# A Nanobody Against a PemK/MazF Family Toxin

The starting design is a nanobody set against strands and a neighbouring helix of a Bacillaceae PemK/MazF family toxin, part of a type II toxin-antitoxin system. All structures and binding outcomes here are computed predictions, not measurements.

Target sequence: MKPGDIYNVDFPFKPPFPPDGNNSKKRPALIIAISPDGTALALMVKITGSAPTLKYPNRIEIVHWSQANLDKESYAEIDTEEQFDLKEANTYRGTLNPLDFNNILSEYIKLKSRTRHTRRPAR

Starting nanobody: QVQLQESGGGLVQPGGSLRLSCAASGSFPNFFLSGWYRQPPGKQREWVATIFNNGQIIYADSVKGRFAISRDNAKNTVYLQMNDLKPEDTAVYYCNALSGPTISWGQGTQVTVSS

Folding the sequences together gives this model.
Amino acid sequence: MKPGDIYNVDFPFKPPFPPDGNNSKKRPALIIAISPDGTALALMVKITGSAPTLKYPNRIEIVHWSQANLDKESYAEIDTEEQFDLKEANTYRGTLNPLDFNNILSEYIKLKSRTRHTRRPAR
Amino acid sequence: QVQLQESGGGLVQPGGSLRLSCAASGSFPNFFLSGWYRQPPGKQREWVATIFNNGQIIYADSVKGRFAISRDNAKNTVYLQMNDLKPEDTAVYYCNALSGPTISWGQGTQVTVSS
């Protein structure tokens, strides 16, 4: 497992939870970094033909989705992140083309930094 | 509560070299990644280089082959070695680090490349 890889990992459901009591679902996720303690940081990957809209402003296109073993047009959701232990059972799916990975990482850092460019109001 | 501080900026002639340092205050945090960014005069901040905790490195095309990012975990420091400097490299250089859901930024160091 390395930055740029796609694995199937658990993402929690948002409320309301499914009636079967399952609070999470395995989804394709882009590994963006791994810490020394064996924790991975990942972004949800959406396999869908839907382009970014006002509803989904943080979907970044994976241009070379077929090289990454994705079934069709796909996006990284840079606002939908999860951390997981590398010891968890996860299934490798594919690896992003470096151009797609670099672009997605750039947009992720930009998003995380937007509140740092302006003075934050006290809460 | 981690603070980052850049140092090593200054005035240098075209073709010259500088080494920037980014020191973390206190204990070295468990970062996922760290990187360098720059803001040229009158322009938006742009990405320069990233180093991942596993040692993987990526560069912006404009600096490939001229700049080198590295990390010294014992010193809690990330470096940017800048060689073959050009006037278009003139900017305020910022370092960052991503730890968990939080990104930390330094305050910047000025690099000026002029005759």

Numbering runs sequentially along each chain, not by an antibody scheme. Binder Phe32, in CDR1, lies across target Ala33, Ile34, Ser35, Leu41 and Gln83, while binder Asn30 and Asn53 meet target Pro36. The target helix is engaged by Phe52 of CDR2, Pro101 and Ile103 of CDR3, and framework Tyr37 and Trp105. Each trial modifies the best design so far, called the template.

## Trial 1

Asn30Ile + Leu33Arg + Asn53Leu replaces both asparagines on target Pro36 and a leucine that grazes target Ile32, Ala33, Leu105 and Ile109. Binding is expected to fall sharply relative to the template. No reliable pose emerges. Placing a charge among nonpolar residues may be costly, but the three effects cannot be separated.

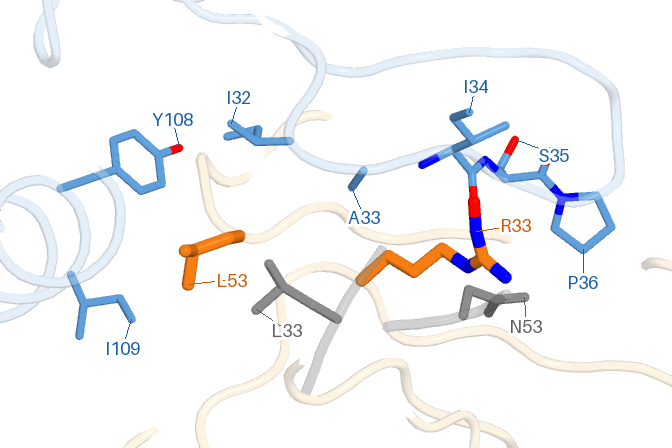
Leu33Arg and Asn53Leu near target Ile32 to Pro36, with old side chains gray, new ones orange and target residues blue. Each close-up shows one of several predicted models, with close polar atoms joined by dashes; the text goes by what most predictions agree on, which may be fewer bonds.

## Trial 2

Phe32Met + Phe52Asn + Asn54Phe alters the ring on the target strands, the ring on target Pro3, Phe101 and Leu105, and an asparagine skimming target Lys2 and Pro3. Against the template, predicted binding is judged far worse. The binder cannot be placed with confidence, plausibly because two aromatic contacts go at once.

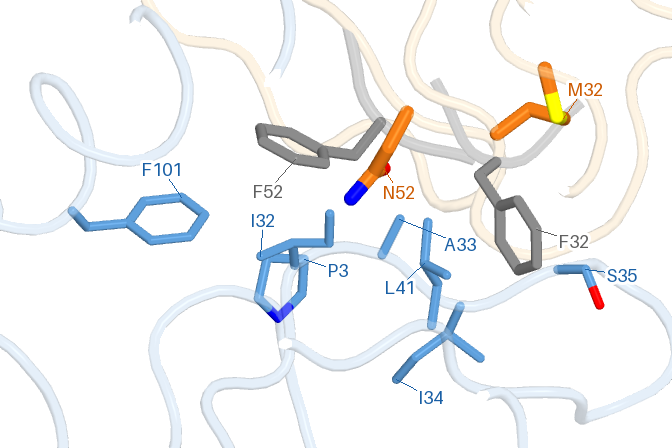
Phe32Met and Phe52Asn, laid onto the template's pose, near target Pro3, Leu41 and Phe101.

## Trial 3

Phe52Met + Asn53His + Leu98Arg changes the ring on the target helix, a contact with target Pro36, and a leucine brushing target Leu41 and Tyr108. The combination is a large predicted loss for binding. With no dependable pose, the cause remains open.

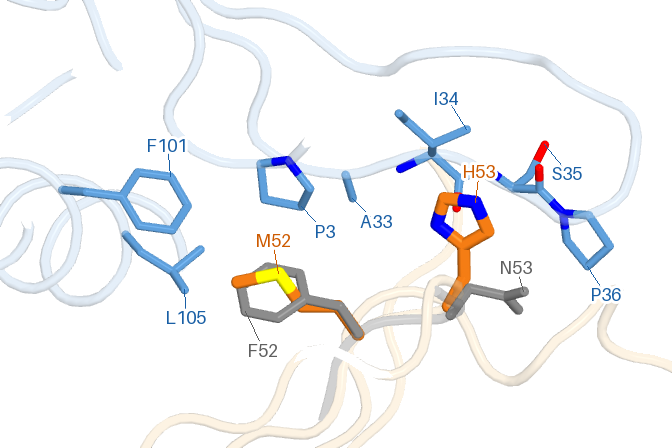
Phe52Met and Asn53His, laid onto the template's pose, near target Pro36, Phe101 and Leu105.

## Trial 4

Phe32Leu + Phe52Tyr + Ile103Leu alters both interface phenylalanines and the isoleucine resting on target Ile109 and Lys112. Binding is expected to drop far below the template's. No convincing complex forms, suggesting that even conservative exchanges can together spoil the fit.

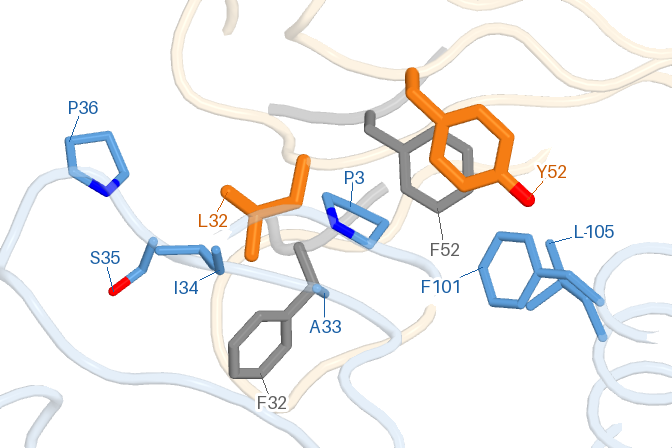
Phe32Leu and Phe52Tyr near target Ala33 to Pro36, Phe101 and Leu105.

## Trial 5

Leu33Val shortens a side chain in light contact with target Ile32, Ala33, Leu105 and Ile109. Its modelled binding is judged far worse than the template's, and the pose becomes uncertain. Such faint contacts hardly explain this; valine's shorter reach or its branching near the backbone may matter.

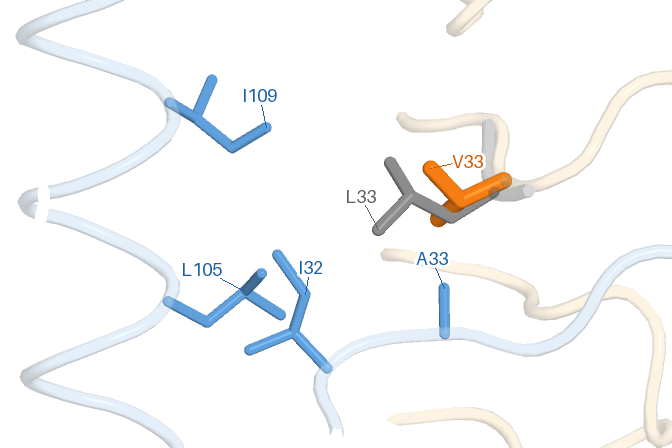
Leu33Val, laid onto the template's pose, among target Ile32, Ala33, Leu105 and Ile109.

## Trial 6

Asn30Ile exchanges the amide lying against target Pro36 for a branched hydrocarbon. It is a large computed loss for binding, leaving no trustworthy pose. This loop position may need asparagine's polarity or backbone preferences, and the substitution could alone account for trial 1.

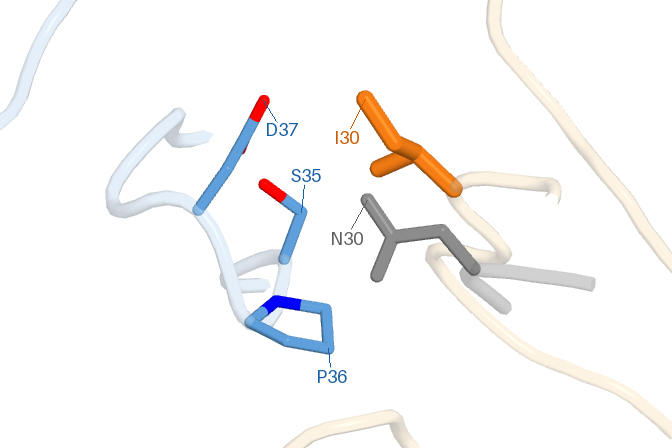
Asn30Ile beside target Ser35, Pro36 and Asp37.

## Trial 7

Ile58Val trims a residue that just reaches target Asn102 and Leu105. Binding is expected to decrease relative to the template. Valine keeps those faint contacts, while binder Phe52 gains target Ile32 and binder Ile103 loses target Ile109. The cost may come from this indirect repacking.

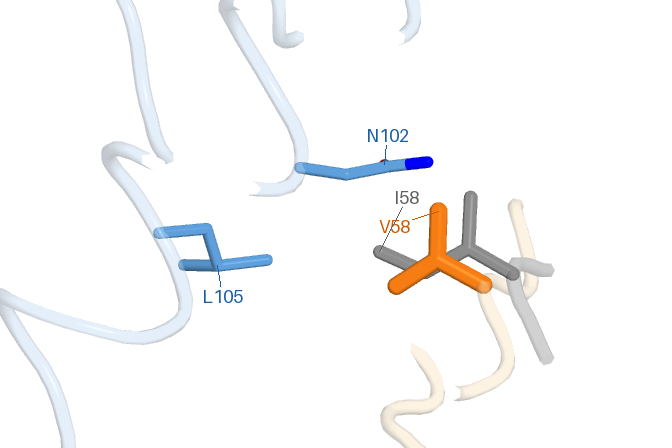
Ile58Val beside target Asn102 and Leu105.

## Trial 8

Phe32Ile + Leu33Phe + Phe52Leu removes the rings on the target's strands and helix and adds one where leucine grazes both. Compared with the template, predicted binding is judged far worse. No clear pose results, hinting that hydrophobicity without matching shape is insufficient.

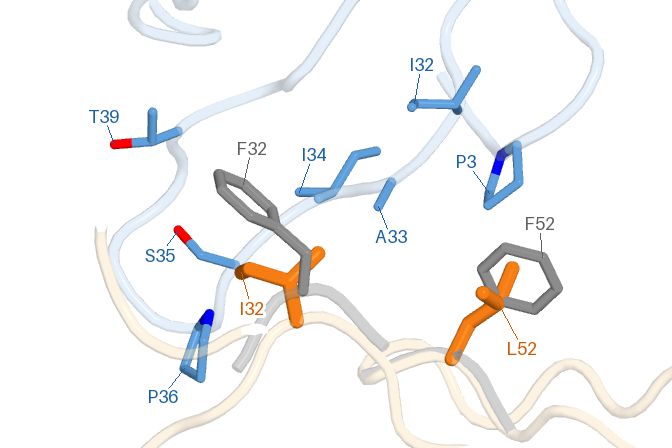
Phe32Ile and Phe52Leu, laid onto the template's pose, near target Pro3 and Ile32 to Pro36.

## Trial 9

Phe52His changes only the ring against target Pro3, Phe101 and Leu105. It is a large predicted loss for binding, with no reliable placement. A smaller, polar ring probably suits this nonpolar patch poorly.

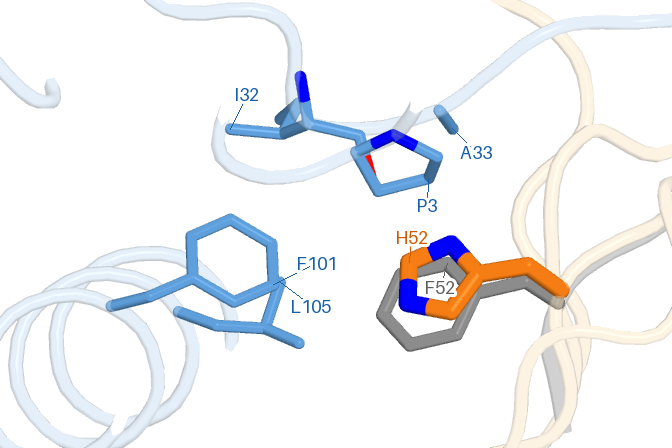
Phe52His near target Pro3, Phe101 and Leu105.

## Trial 10

Pro101Tyr replaces a CDR3 residue whose backbone hydrogen-bonds to target Lys112. Binding is expected to increase, and the variant becomes the template.

Tyrosine keeps that bond, lies against target Leu41, Glu81, Glu82 and Gln83, and hydrogen-bonds to the Gln83 backbone. Binder Leu98 also settles on target Leu41, and the binder Gly100 backbone bonds to target Gln83. The larger side chain apparently reaches unused surface, while losing proline may let the loop adjust.

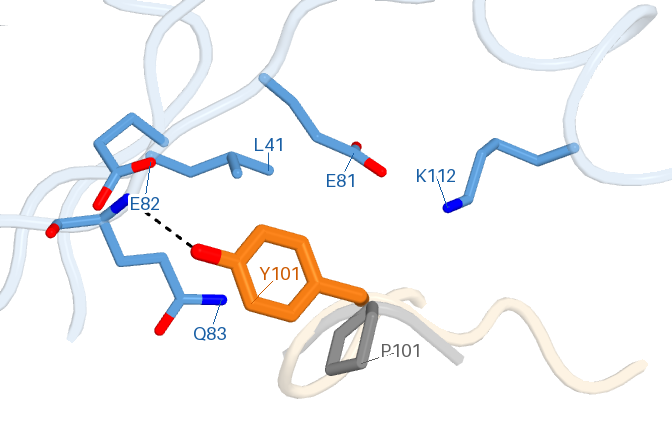
Pro101Tyr with target Leu41, Glu81 to Gln83, and Lys112.

## Trial 11

Pro29Lys + Phe52Tyr + Tyr101Arg changes a proline skimming target Pro36, the ring on the target helix, and the new tyrosine on target Leu41 and Glu81 to Gln83. Its computed binding is judged far worse than the template's. No dependable pose emerges, so any attraction between arginine and the target glutamates seems insufficient to offset the changes.

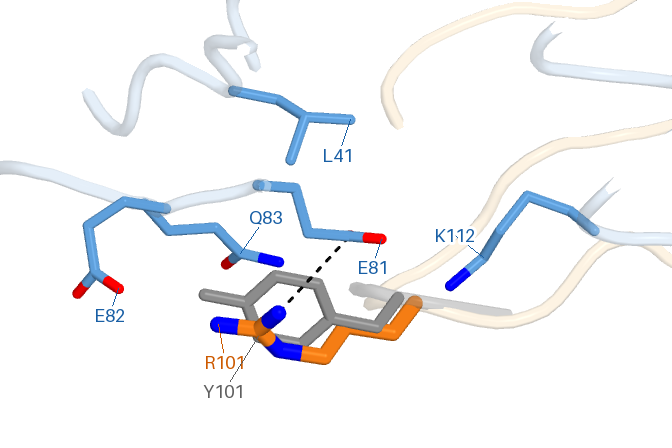
Tyr101Arg near target Leu41, Glu81, Glu82 and Gln83.

## Trial 12

Leu33Tyr + Tyr101Ser + Ile103Phe enlarges the loosely engaged leucine, removes the ring beside target Gln83, and replaces the isoleucine on target Ile109 and Lys112. The combination is a predicted gain for binding and becomes the template.

The pose shifts. Binder Tyr33 fits against target Leu41, Tyr108 and Ile109 and hydrogen-bonds to Tyr108. Binder Phe103 rests on target Lys112, while Ser101 only brushes target Gln83 and Pro121. Framework Tyr37 now bonds to the target Ile109 backbone and meets target Lys112 and Ser113. In exchange, binder Phe52 leaves target Pro3 and Phe101, and binder Trp105 loses its bond to target Ser113. Better bridging of strands and helix may explain the gain, though this trial isolates no substitution.

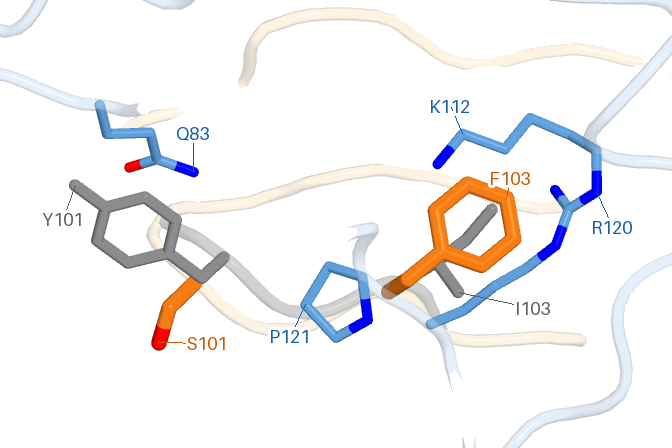
Tyr101Ser and Ile103Phe near target Gln83, Lys112 and Pro121, with the old binder laid onto the new pose.

## Trial 13

Asn30His + Tyr33Ala + Phe52Tyr alters an asparagine now bonded to target Asp37, the tyrosine bonded to target Tyr108, and the ring now on target Leu105 and Ile109. Binding is expected to decline steeply from the template's. The pose is unresolved, perhaps because three attachment points change together.

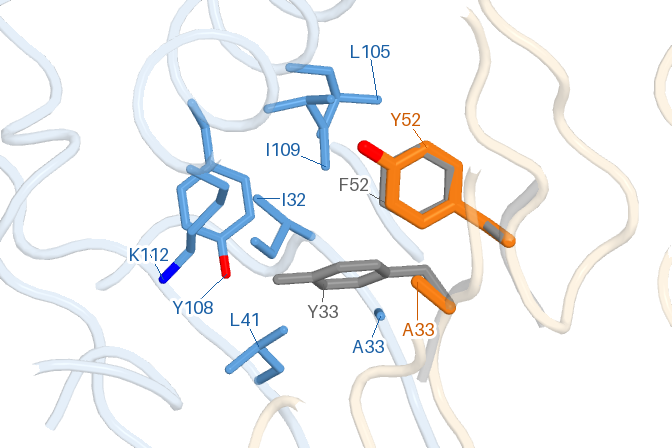
Phe52Tyr and Tyr33Ala, laid onto the template's pose, near target Leu105, Tyr108 and Ile109.

## Trial 14

Tyr33Leu reverts only the residue against target Leu41, Tyr108 and Ile109. Beside the template, its predicted binding is judged far worse. Leucine merely grazes target Ile32, and the pose shifts. Binder Asn30 loses its bond to target Asp37; binder Tyr37 leaves target Lys112 and trades its bond to target Ile109 for simple packing. Tyr33 thus appears to support the binder's wider arrangement.

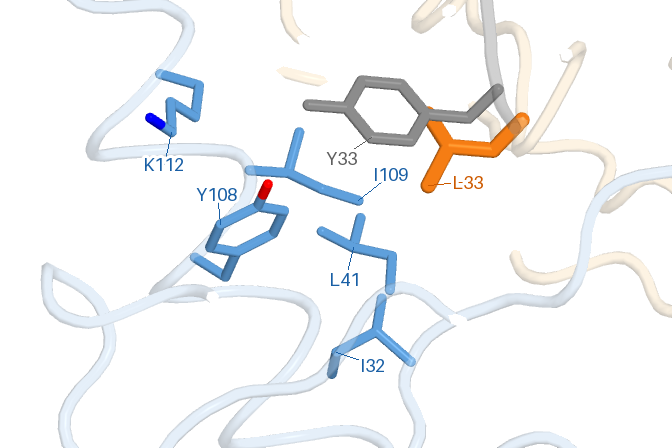
Tyr33Leu among target Ile32, Leu41, Tyr108 and Ile109.

## Trial 15

Phe52His + Ile58Phe + Thr102Ile changes two residues covering target Leu105 and Ile109, plus a threonine without a lasting target contact. The set is a large modelled loss for binding. No credible pose remains, consistent with histidine's effect in trial 9, although the other substitutions may contribute.

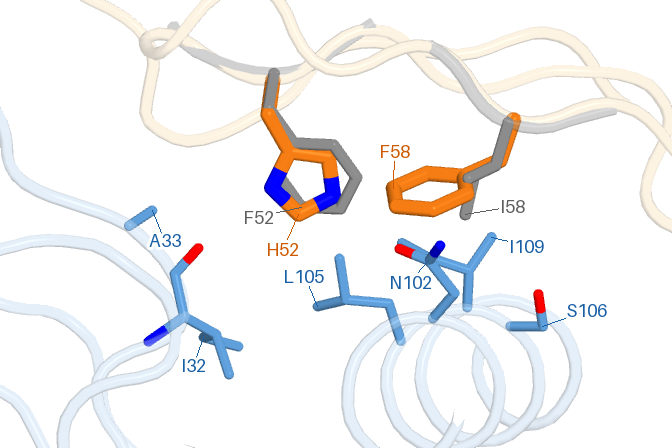
Phe52His and Ile58Phe, laid onto the template's pose, near target Asn102, Leu105 and Ile109.

## Trial 16

Phe31Tyr + Tyr33Trp + Ser101Met replaces a ring skimming target Ser35 and Pro36, the partner of target Tyr108, and the serine near target Gln83. Binding is expected to stay about level with the template, which is retained. Binder Trp33 still bonds to target Tyr108 and contacts target Ile109 and Lys112. Binder Met101 meets target Gln83, while Tyr31 makes no persistent contact. Tryptophan probably serves as another large ring able to donate a hydrogen bond.

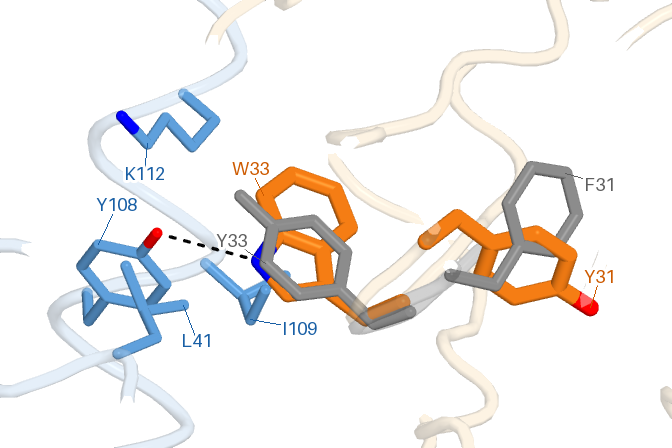
Tyr33Trp and Phe31Tyr, with target Leu41, Tyr108, Ile109 and Lys112.

## Trial 17

Phe31Leu + Phe52Trp + Leu98Phe changes the ring near target Pro36, the ring on target Leu105 and Ile109, and the leucine on target Leu41. Computed binding is judged far worse than the template's. Crowding by the two enlarged side chains is possible, but there is no reliable pose to confirm it.

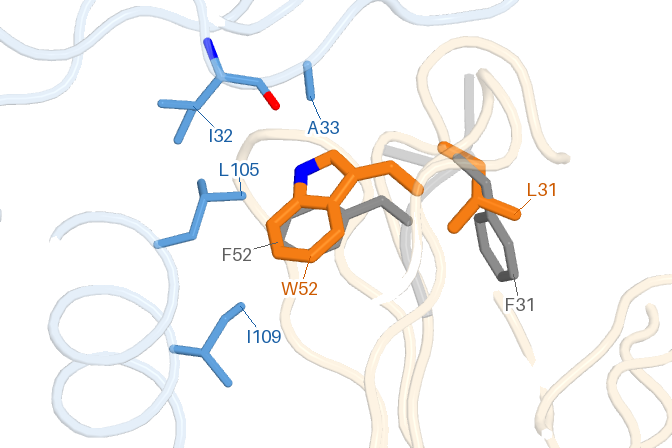
Phe52Trp and Phe31Leu, with target Ile32, Ala33, Leu105 and Ile109.

## What the target asks of a binder

The best design comes from trial 12. It differs from the start by Leu33Tyr + Pro101Ser + Ile103Phe and is predicted to bind far better, through a confidently modelled interface.

Final nanobody: QVQLQESGGGLVQPGGSLRLSCAASGSFPNFFYSGWYRQPPGKQREWVATIFNNGQIIYADSVKGRFAISRDNAKNTVYLQMNDLKPEDTAVYYCNALSGSTFSWGQGTQVTVSS

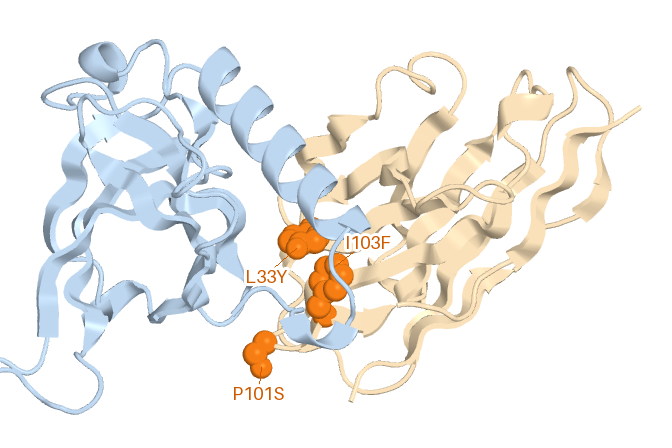
The final complex, with the target pale blue, the binder pale orange and side chains that differ from the start as orange spheres.

The predictions favor a binder that covers both the target strands around Leu41 and the helical face bearing Leu105, Tyr108 and Ile109. At binder position 33, they favor a large hydrogen-bonding aromatic: tyrosine, or apparently tryptophan. Binder Phe32 and Leu98 cover the strands, while Trp47, Thr50, Phe52, Ile58 and Phe103 line the helix. Hydrogen bonds from binder Asn30, Tyr37, Asn53, Gln56 and the Gly100 backbone surround this packing. Binder position 101 seems more adaptable, with tyrosine helping in the earlier pose and serine or methionine accommodated later.

The predictions disfavor small aliphatic residues at binder position 33, isoleucine at 30, histidine at 52 and valine at 58. Every variant replacing Phe32 or Phe52 also fares far worse in the models. Only Phe52His is tested alone, but keeping both phenylalanines is the best-supported choice.